The target is aminoalkylphosphonic acid N-acetyltransferase from unclassified Candidatus Bathyarchaeota.

Target sequence: MNILKVRSVDENDLFALVVLAEEFMPGEAIEEKRIDMLRQALEKPNYELLVAELNGEIVGFIDQWVICDFAHGAKLSYIQNLYVASQHRGKGVGSRLLQEIIKNSKKKGVLEIHAVTGFNNKPAVQLYKKYGLVKESLQLEMEFK

Starting minibinder sequence: MSDEDMLEAFAILRRRAAGEDREATMAEVREVLGDDADKLQSRIDRFVDVYRDTKYNPEGSRRAEAMRRAR

The two are predicted to dock like this:
């Protein structure tokens, strides 16, 4: 019988999270930089990181920033990352992570919740739309070198 | 677990990615992380594979990154 828990991150999860980050975004950063960014984010009251624990193993994560938006006159949630380890996909882990982050954002009084994914990532798009993230907008980026 | 312990463990895993023996480096990781190393063994193995491929096979890592650029 498989026991899946979605819960707030704790200190003992950090190594596993950095391991998963390399799988998620291979080669994008060295471990020291990821640890540094994770530590800084966890210090902020408007940052939330949830982990999915399956039979004691961290198998996924989701995080959000809740940001005041003066033009909306409201707080907005921005899902920054949603990742499920490749061998654990298709088992509802992503759904559980997303449901919990949406539940928590509602408790925080946000007006809207936002996520970004690639156009070709049909599973992620389907997951987000299943839970109500249906309004699409263009996001543009520039990399500073 | 301290940041120093995590960085030590990752340094050991980078040596494994560079060619050092799996069992020997895993034993070193266990000394740093304790029982957590065993619980994370499959994730650690995956990390080493991804890191090695990314570090020493840039064509493959670009292709893998393109397939995983969903956020």
């Amino acid at each position: 019988m498989n026991i899946l828990k979605v819960r707030s991150v704790d200190e003992n999860d950090l190594f596993a999270l950095v391991v998963l980050a390399e799988e998620f975004m291979p080669g994008e950063a060295i471990e020291e930089k990821r640890i540094d960014m994770l530590r800084q984010a966890l210090e902020k009251p408007n940052y939330e990181l949830l982990v999915a624990e399956l039979n004691g193993e961290i198998v996924g994560f989701i995080d959000q920033w809740v940001i005041c938006d003066f033009a909306h006159g409201a707080k907005l949630s921005y899902i920054q990352n949603l990742y499920v380890a490749s061998q654990h996909r298709g088992k509802g882990v992503g759904s559980r992570l997303l449901q919990e982050i949406i539940k928590n954002s509602k408790k925080k009084g946000v007006l809207e919740i936002h996520a970004v994914t690639g156009f070709n990532n049909k599973p992620a798009v389907q997951l987000y739309k299943k839970y109500g993230l249906v309004k699409e907008s263009l996001q543009l980026e520039m990399e500073f070198k | 677990m301290s940041d120093e312990d995590m960085l030590e463990a990752f340094a050991i895993l980078r040596r494994r990615a560079a060619g050092e023996d799996r069992e020997a480096t895993m034993a070193e990781v266990r000394e740093v992380l304790g029982d957590d190393a065993d619980k994370l063994q499959s994730r650690i193995d995956r990390f080493v594979d991804v890191y090695r491929d990314t570090k020493y096979n840039p064509e493959g890592s670009r292709r893998a990154e393109a397939m995983r650029r969903a956020r």

All structures here, and all effects of mutations on binding, are computed rather than measured.

## Step 1: Arg46

The starting design is the first reference. In its third helix, the mutation arginine 46 to leucine removes a salt bridge with target Glu23. Predicted binding is essentially unchanged, and the reference stays. Leu46 lies against target Val19 and Glu23, so nonpolar contact may make up for the lost charge pair.

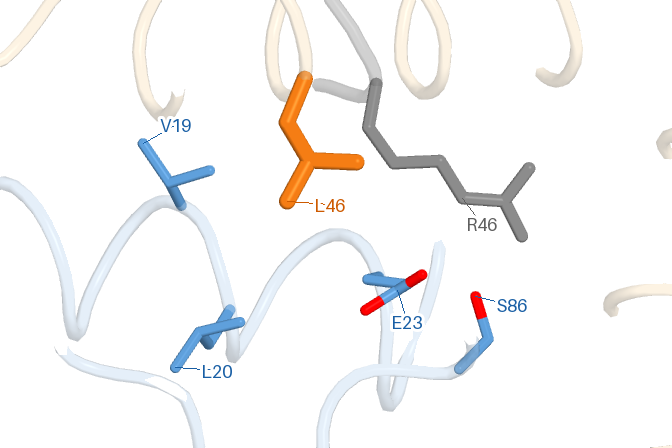
Arginine 46 (gray) to leucine (orange), with target Val19, Leu20, Glu23 and Ser86 in blue. These views use one predicted model apiece and draw its polar contacts as dashes; a bond that most other predictions lack is treated as absent in the text.

## Step 2: Phe10

Phenylalanine 10 to arginine replaces a ring in the binder's first helix that rests against target Phe15, Val18, Val19 and Glu31. The predicted loss is large. The variant cannot be placed reliably on the target, probably because a flexible, charged side chain is a poor match for this mostly hydrophobic patch.

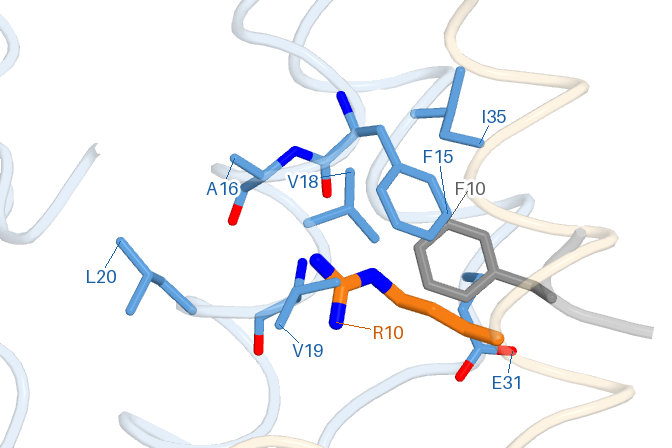
Phenylalanine 10 to arginine, laid onto the reference pose beside target Phe15, Val18, Val19 and Glu31.

## Step 3: Met67

In the binder's fourth helix, methionine 67 to arginine alters a residue with no lasting target contact. Predicted affinity is about the same, so methionine stays. Arginine finds no stable partner either, which may be why the added charge matters little.

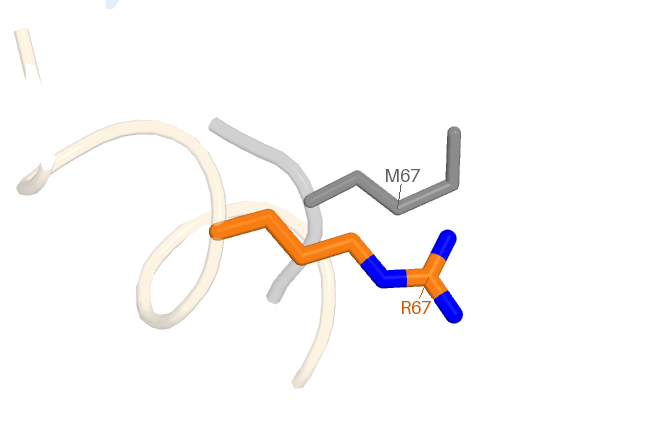
Methionine 67 to arginine, with no target residue near enough to show.

## Step 4: Arg46

Arginine 46 to phenylalanine exchanges the binder's salt bridge with target Glu23 for an aromatic ring. There is no clear predicted gain or loss, and the reference stands. The ring leans on Glu23, while binder Ala64 and Met67 meet target Pro26 and binder Arg68 meets target Met25. As with leucine, packing seems able to stand in for the salt bridge.

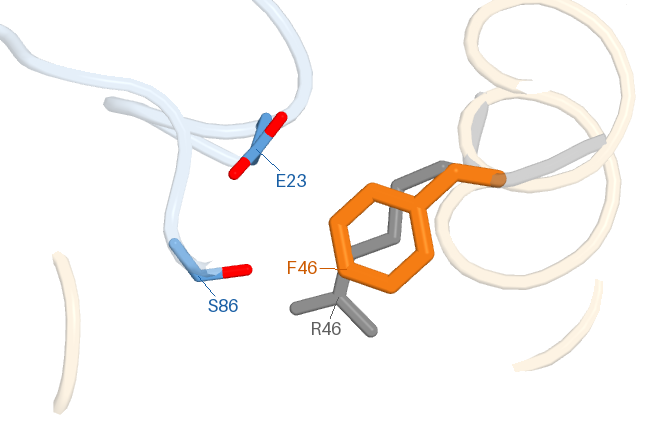
Arginine 46 to phenylalanine, beside target Glu23 and Ser86.

## Step 5: Val50

Valine 50 to alanine trims a side chain in the binder's third helix that sits against target Glu22, Glu23 and Pro26. Predicted binding is reduced, and valine is kept. No dependable model of the complex emerges. Valine's branched side chain likely covers the proline ring and the glutamates' carbon stems in a way that a lone methyl group cannot.

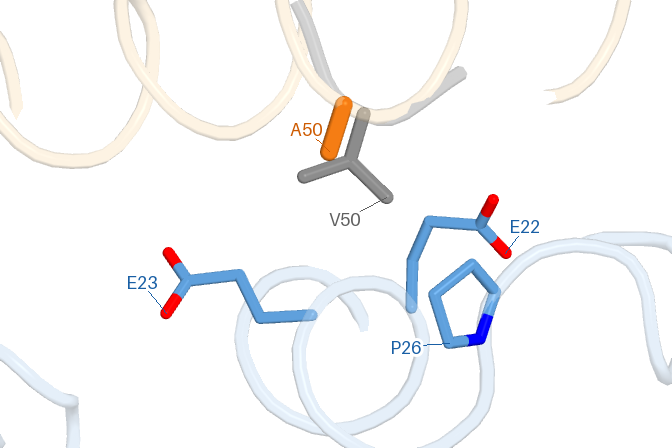
Valine 50 to alanine, with target Glu22, Glu23 and Pro26.

## Step 6: Arg68

Arginine 68 to lysine keeps a positive charge where the binder's fourth helix grazes target Glu23, Phe24 and Pro26. Predicted affinity holds roughly level, and the mutation is not adopted. Lysine makes no persistent contact, suggesting that arginine's light touches contribute little in this reference.

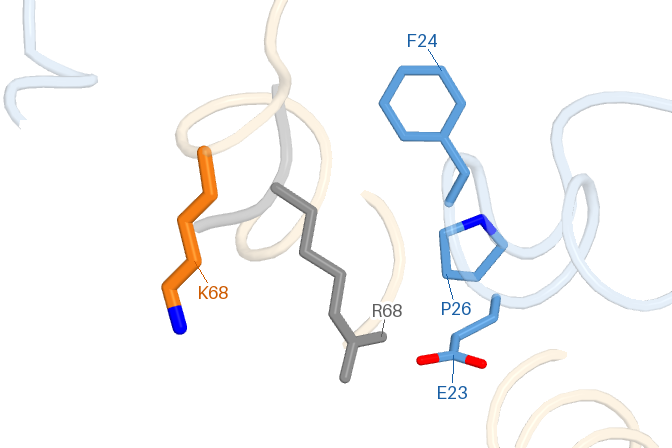
Arginine 68 to lysine, near target Glu23, Phe24 and Pro26.

## Step 7: Ala70

At the end of the same helix, alanine 70 to glutamine lengthens a residue that only brushes target Phe24, Thr117 and Asn121. Predicted binding is much the same, so alanine remains. Gln70 hydrogen bonds to the backbone of target Gln80 and Leu82 and contacts target Asn81 and Val116. The cost of ordering a flexible polar side chain and stripping away its water may cancel these additions.

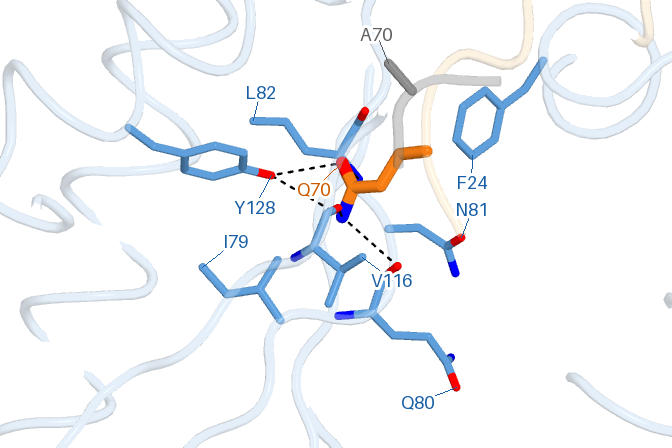
Alanine 70 to glutamine, among target Gln80, Asn81, Leu82 and Val116.

## Step 8: Phe47

Phenylalanine 47 to alanine removes a ring from the binder's third helix that contacts target Val19, Glu22 and Glu31. The mutation is predicted to impair binding severely. The binder's position becomes uncertain. Binder Phe47 and Phe10 both touch target Val19 and Glu31, so they probably form a shared core in which alanine leaves a gap.

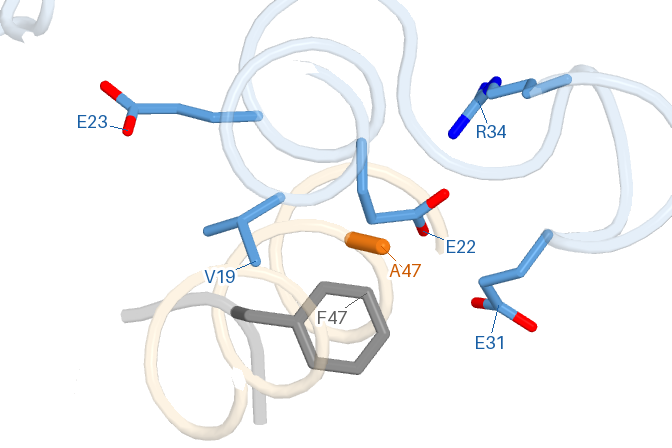
Phenylalanine 47 to alanine, overlaid on the reference pose with target Val19, Glu22 and Glu31.

## Step 9: Phe10

Phenylalanine 10 to serine puts a small polar residue where the binder's ring meets target Phe15, Val18, Val19 and Glu31. Predicted affinity is much lower. The model offers no trustworthy bound arrangement. Since serine is uncharged, loss of the ring is a likely cause common to this result and the arginine one.

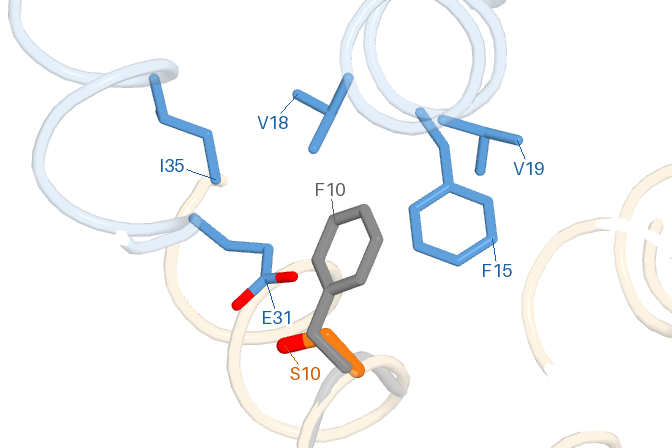
Phenylalanine 10 to serine, facing target Phe15, Val18, Val19 and Glu31.

## Step 10: Ser42

In the binder's third helix, serine 42 to glutamate adds negative charge at a position in faint contact with target Glu57. The result is a predicted loss, and serine stays. How this variant would sit on the target is unclear, but repulsion between the two glutamates is a plausible cause.

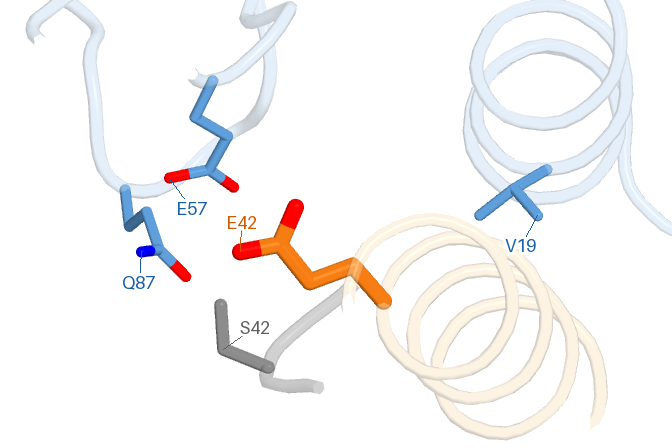
Serine 42 to glutamate, superimposed on the reference pose near target Val19, Glu57 and Gln87.

## Step 11: Phe10

Phenylalanine 10 to valine substitutes a smaller hydrophobic side chain for the binder ring that covers target Phe15, Val18, Val19 and Glu31. Predicted binding is sharply reduced, leaving the starting design as the reference. Again the complex is poorly defined. Taken with arginine and serine, valine suggests that this site needs the ring's size and reach as well as its nonpolar character.

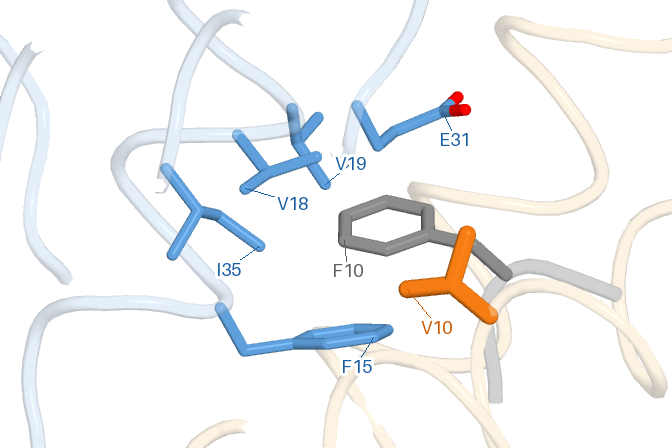
Phenylalanine 10 to valine, opposite target Phe15, Val18, Val19 and Glu31.

## Step 12: Arg14

Arginine 14 to lysine changes the residue in the binder's first helix that forms a salt bridge with target Glu31. Predicted affinity is higher, and this variant becomes the reference. Lys14 keeps the bridge. Elsewhere, binder Leu7, Ala64 and Arg68 gain contact with target Glu31, Pro26 and Glu28, respectively. The shorter, slimmer lysine may let the binder settle more closely while preserving the charge pair.

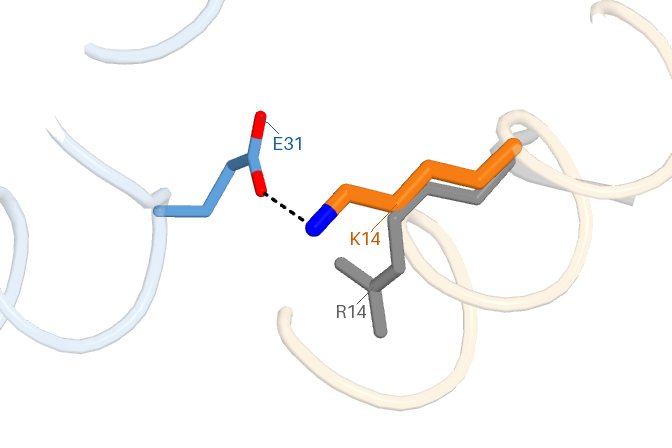
Arginine 14 to lysine, next to target Glu31.

## Step 13: Arg46

With Lys14 in place, arginine 46 to leucine again removes the binder's salt bridge with target Glu23. The predicted gain is large, and the reference now carries both Lys14 and Leu46.

Leucine rests against target Val19 and Glu23. Binder Leu33 eases away from target Phe15, and binder Asp3 comes near the like charge of target Glu11. Leucine plausibly extends the hydrophobic core around target Val19. Yet it has the same partners in step 1, where it is neutral, so its benefit appears to depend on Lys14. The contacts do not reveal why.

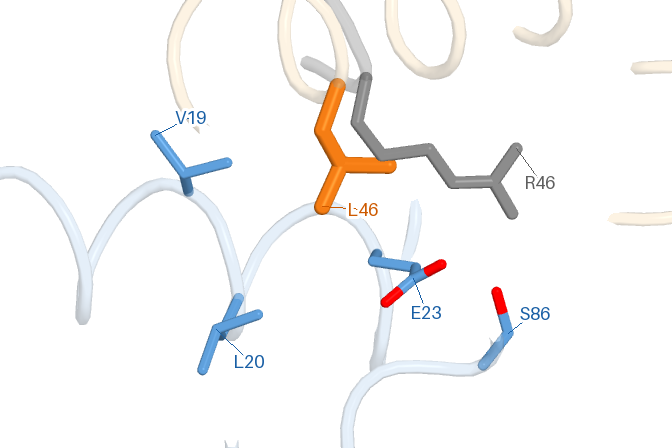
Arginine 46 to leucine, alongside target Val19, Leu20, Glu23 and Ser86.

## Step 14: Arg71

Arginine 71 to tryptophan replaces the binder's terminal residue, which lies against target Phe24 and hydrogen bonds to its backbone. Predicted binding is little changed, and arginine is retained. Trp71 occupies a different patch, formed by target Leu82, Val84, Gly94, Pro123, Ala124 and Leu127. A mobile chain end may simply be trading one set of contacts for another.

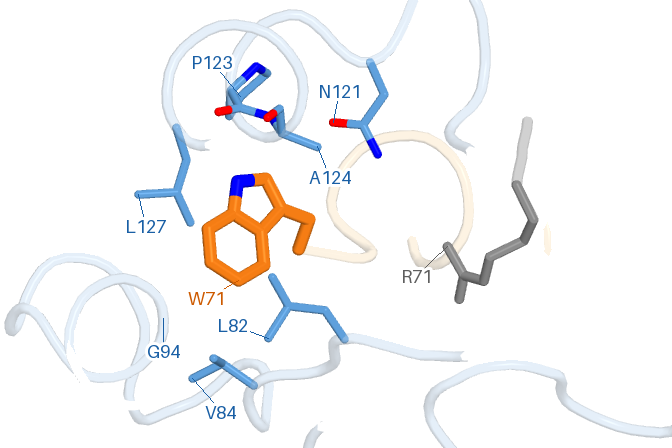
Arginine 71 to tryptophan, with the old binder laid onto the new pose near target Leu82, Val84, Pro123 and Leu127.

## Step 15: Met6

In the binder's first helix, methionine 6 to alanine shortens a side chain nestled among target Leu14, Phe15 and Ile35. Predicted affinity is far lower, so methionine stays. Ala6 scarcely reaches Leu14 and Ile35 and no longer meets Phe15. Contacts shift elsewhere, with binder Leu13 moving onto target Phe15, but apparently nothing makes up for the vacated hydrophobic space.

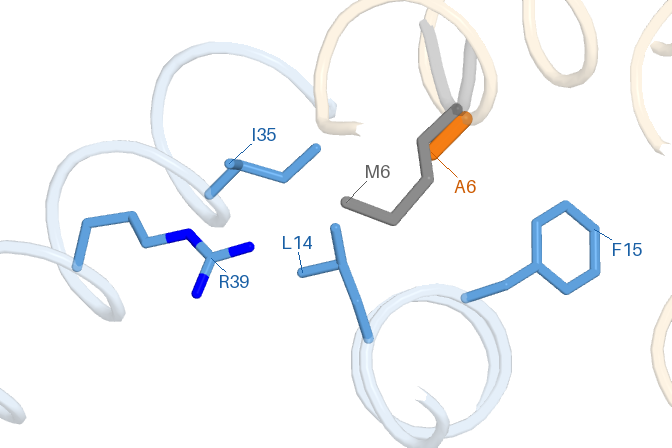
Methionine 6 to alanine, with target Leu14, Phe15, Ile35 and Arg39.

## Step 16: Leu13

Leucine 13 to tyrosine enlarges a residue in the binder's first helix that lightly touches target Phe15. A large predicted loss follows, and the mutation is dropped. Tyr13 has no consistent target partner. Binder Arg43 loses its salt bridge with target Glu57 and its hydrogen bond to the backbone of target Ile58, while binder Arg68 leaves target Glu28. These distant changes suggest that the bulky ring disturbs the binder's own packing or its seating.

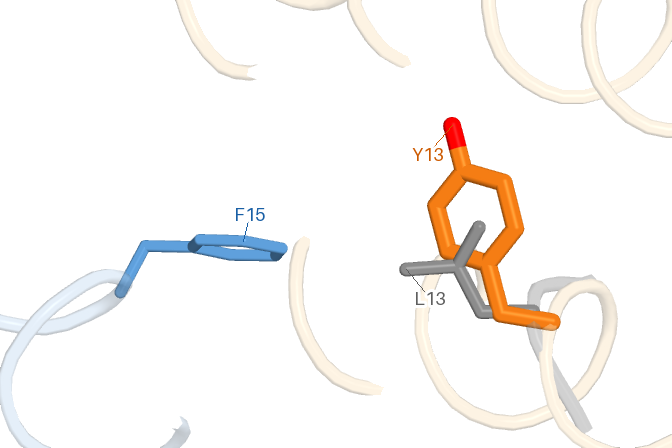
Leucine 13 to tyrosine, near target Phe15.

## Step 17: Arg43

Arginine 43 to histidine falls in the binder's third helix. The arginine contacts target Ala16, Val19 and Glu57, forms a salt bridge with Glu57 and hydrogen bonds to the backbone of target Ile58. The mutation is predicted to improve binding, and His43 joins the reference. Histidine gives up the salt bridge, keeps the other interactions and adds packing against Ile58. A compact ring may fit this spot more snugly, with less flexibility to lose.

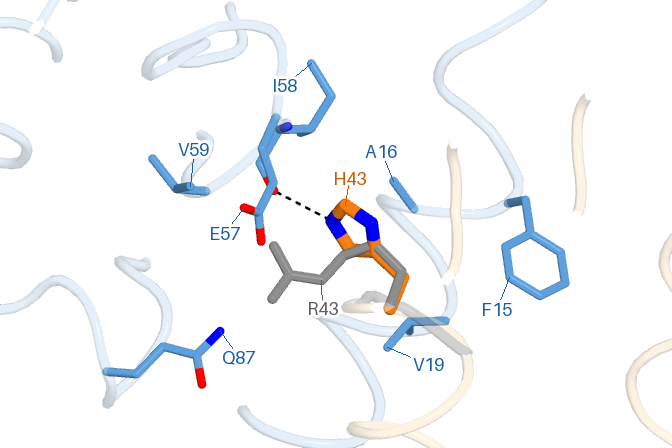
Arginine 43 to histidine, among target Ala16, Val19, Glu57 and Ile58.

## Step 18: Leu33

In the binder's second helix, leucine 33 to valine shortens a residue now only in marginal contact with target Phe15. Predicted binding is effectively unchanged, and leucine is kept. Valine makes no regular contact with the target, consistent with a peripheral role for this position.

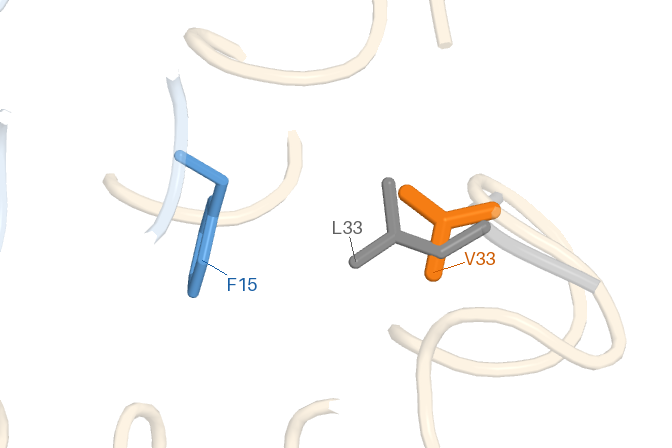
Leucine 33 to valine, with target Phe15.

## What the predictions favor

The best design in the series is the reference from step 17, which combines arginine 14 to lysine, arginine 46 to leucine and arginine 43 to histidine. Its predicted affinity is much higher than that of the starting design, and its interface is modelled with confidence.

Final minibinder sequence: MSDEDMLEAFAILKRRAAGEDREATMAEVREVLGDDADKLQSHIDLFVDVYRDTKYNPEGSRRAEAMRRAR

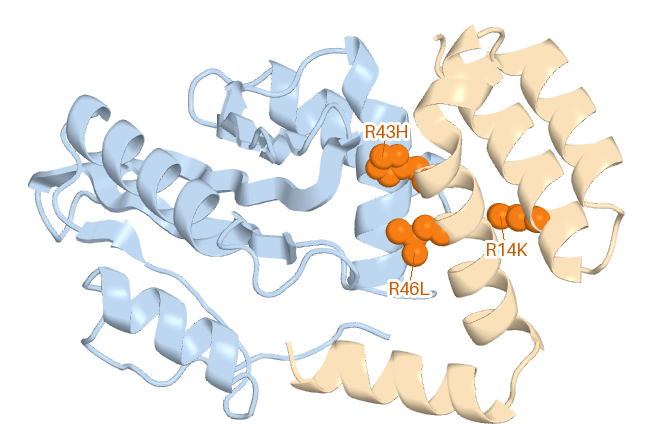
The whole final complex, with the target in pale blue, the binder in pale orange and the side chains that differ from the start as orange spheres.

The predictions favor generous hydrophobic coverage of target Leu14, Phe15, Val18, Val19 and Ile35. The binder supplies it with a long nonpolar side chain at Met6 and aromatic rings at Phe10 and Phe47, while the branched Val50 extends the packing toward target Pro26. Every smaller residue tried at these positions lowers predicted affinity, as does arginine at position 10.

Around this core the target is acidic, but fit appears to matter alongside charge. The predictions prefer binder Lys14 paired with target Glu31, Leu46 against target Val19 and Glu23 when Lys14 is present, and His43 packed and hydrogen bonded against target Ile58. The mutations tried at binder positions 33, 67, 68, 70 and 71 make little difference, even when they add contacts. Besides thinning the core, the predictions argue against a negative charge at binder position 42, next to target Glu57, and a bulky tyrosine at binder position 13.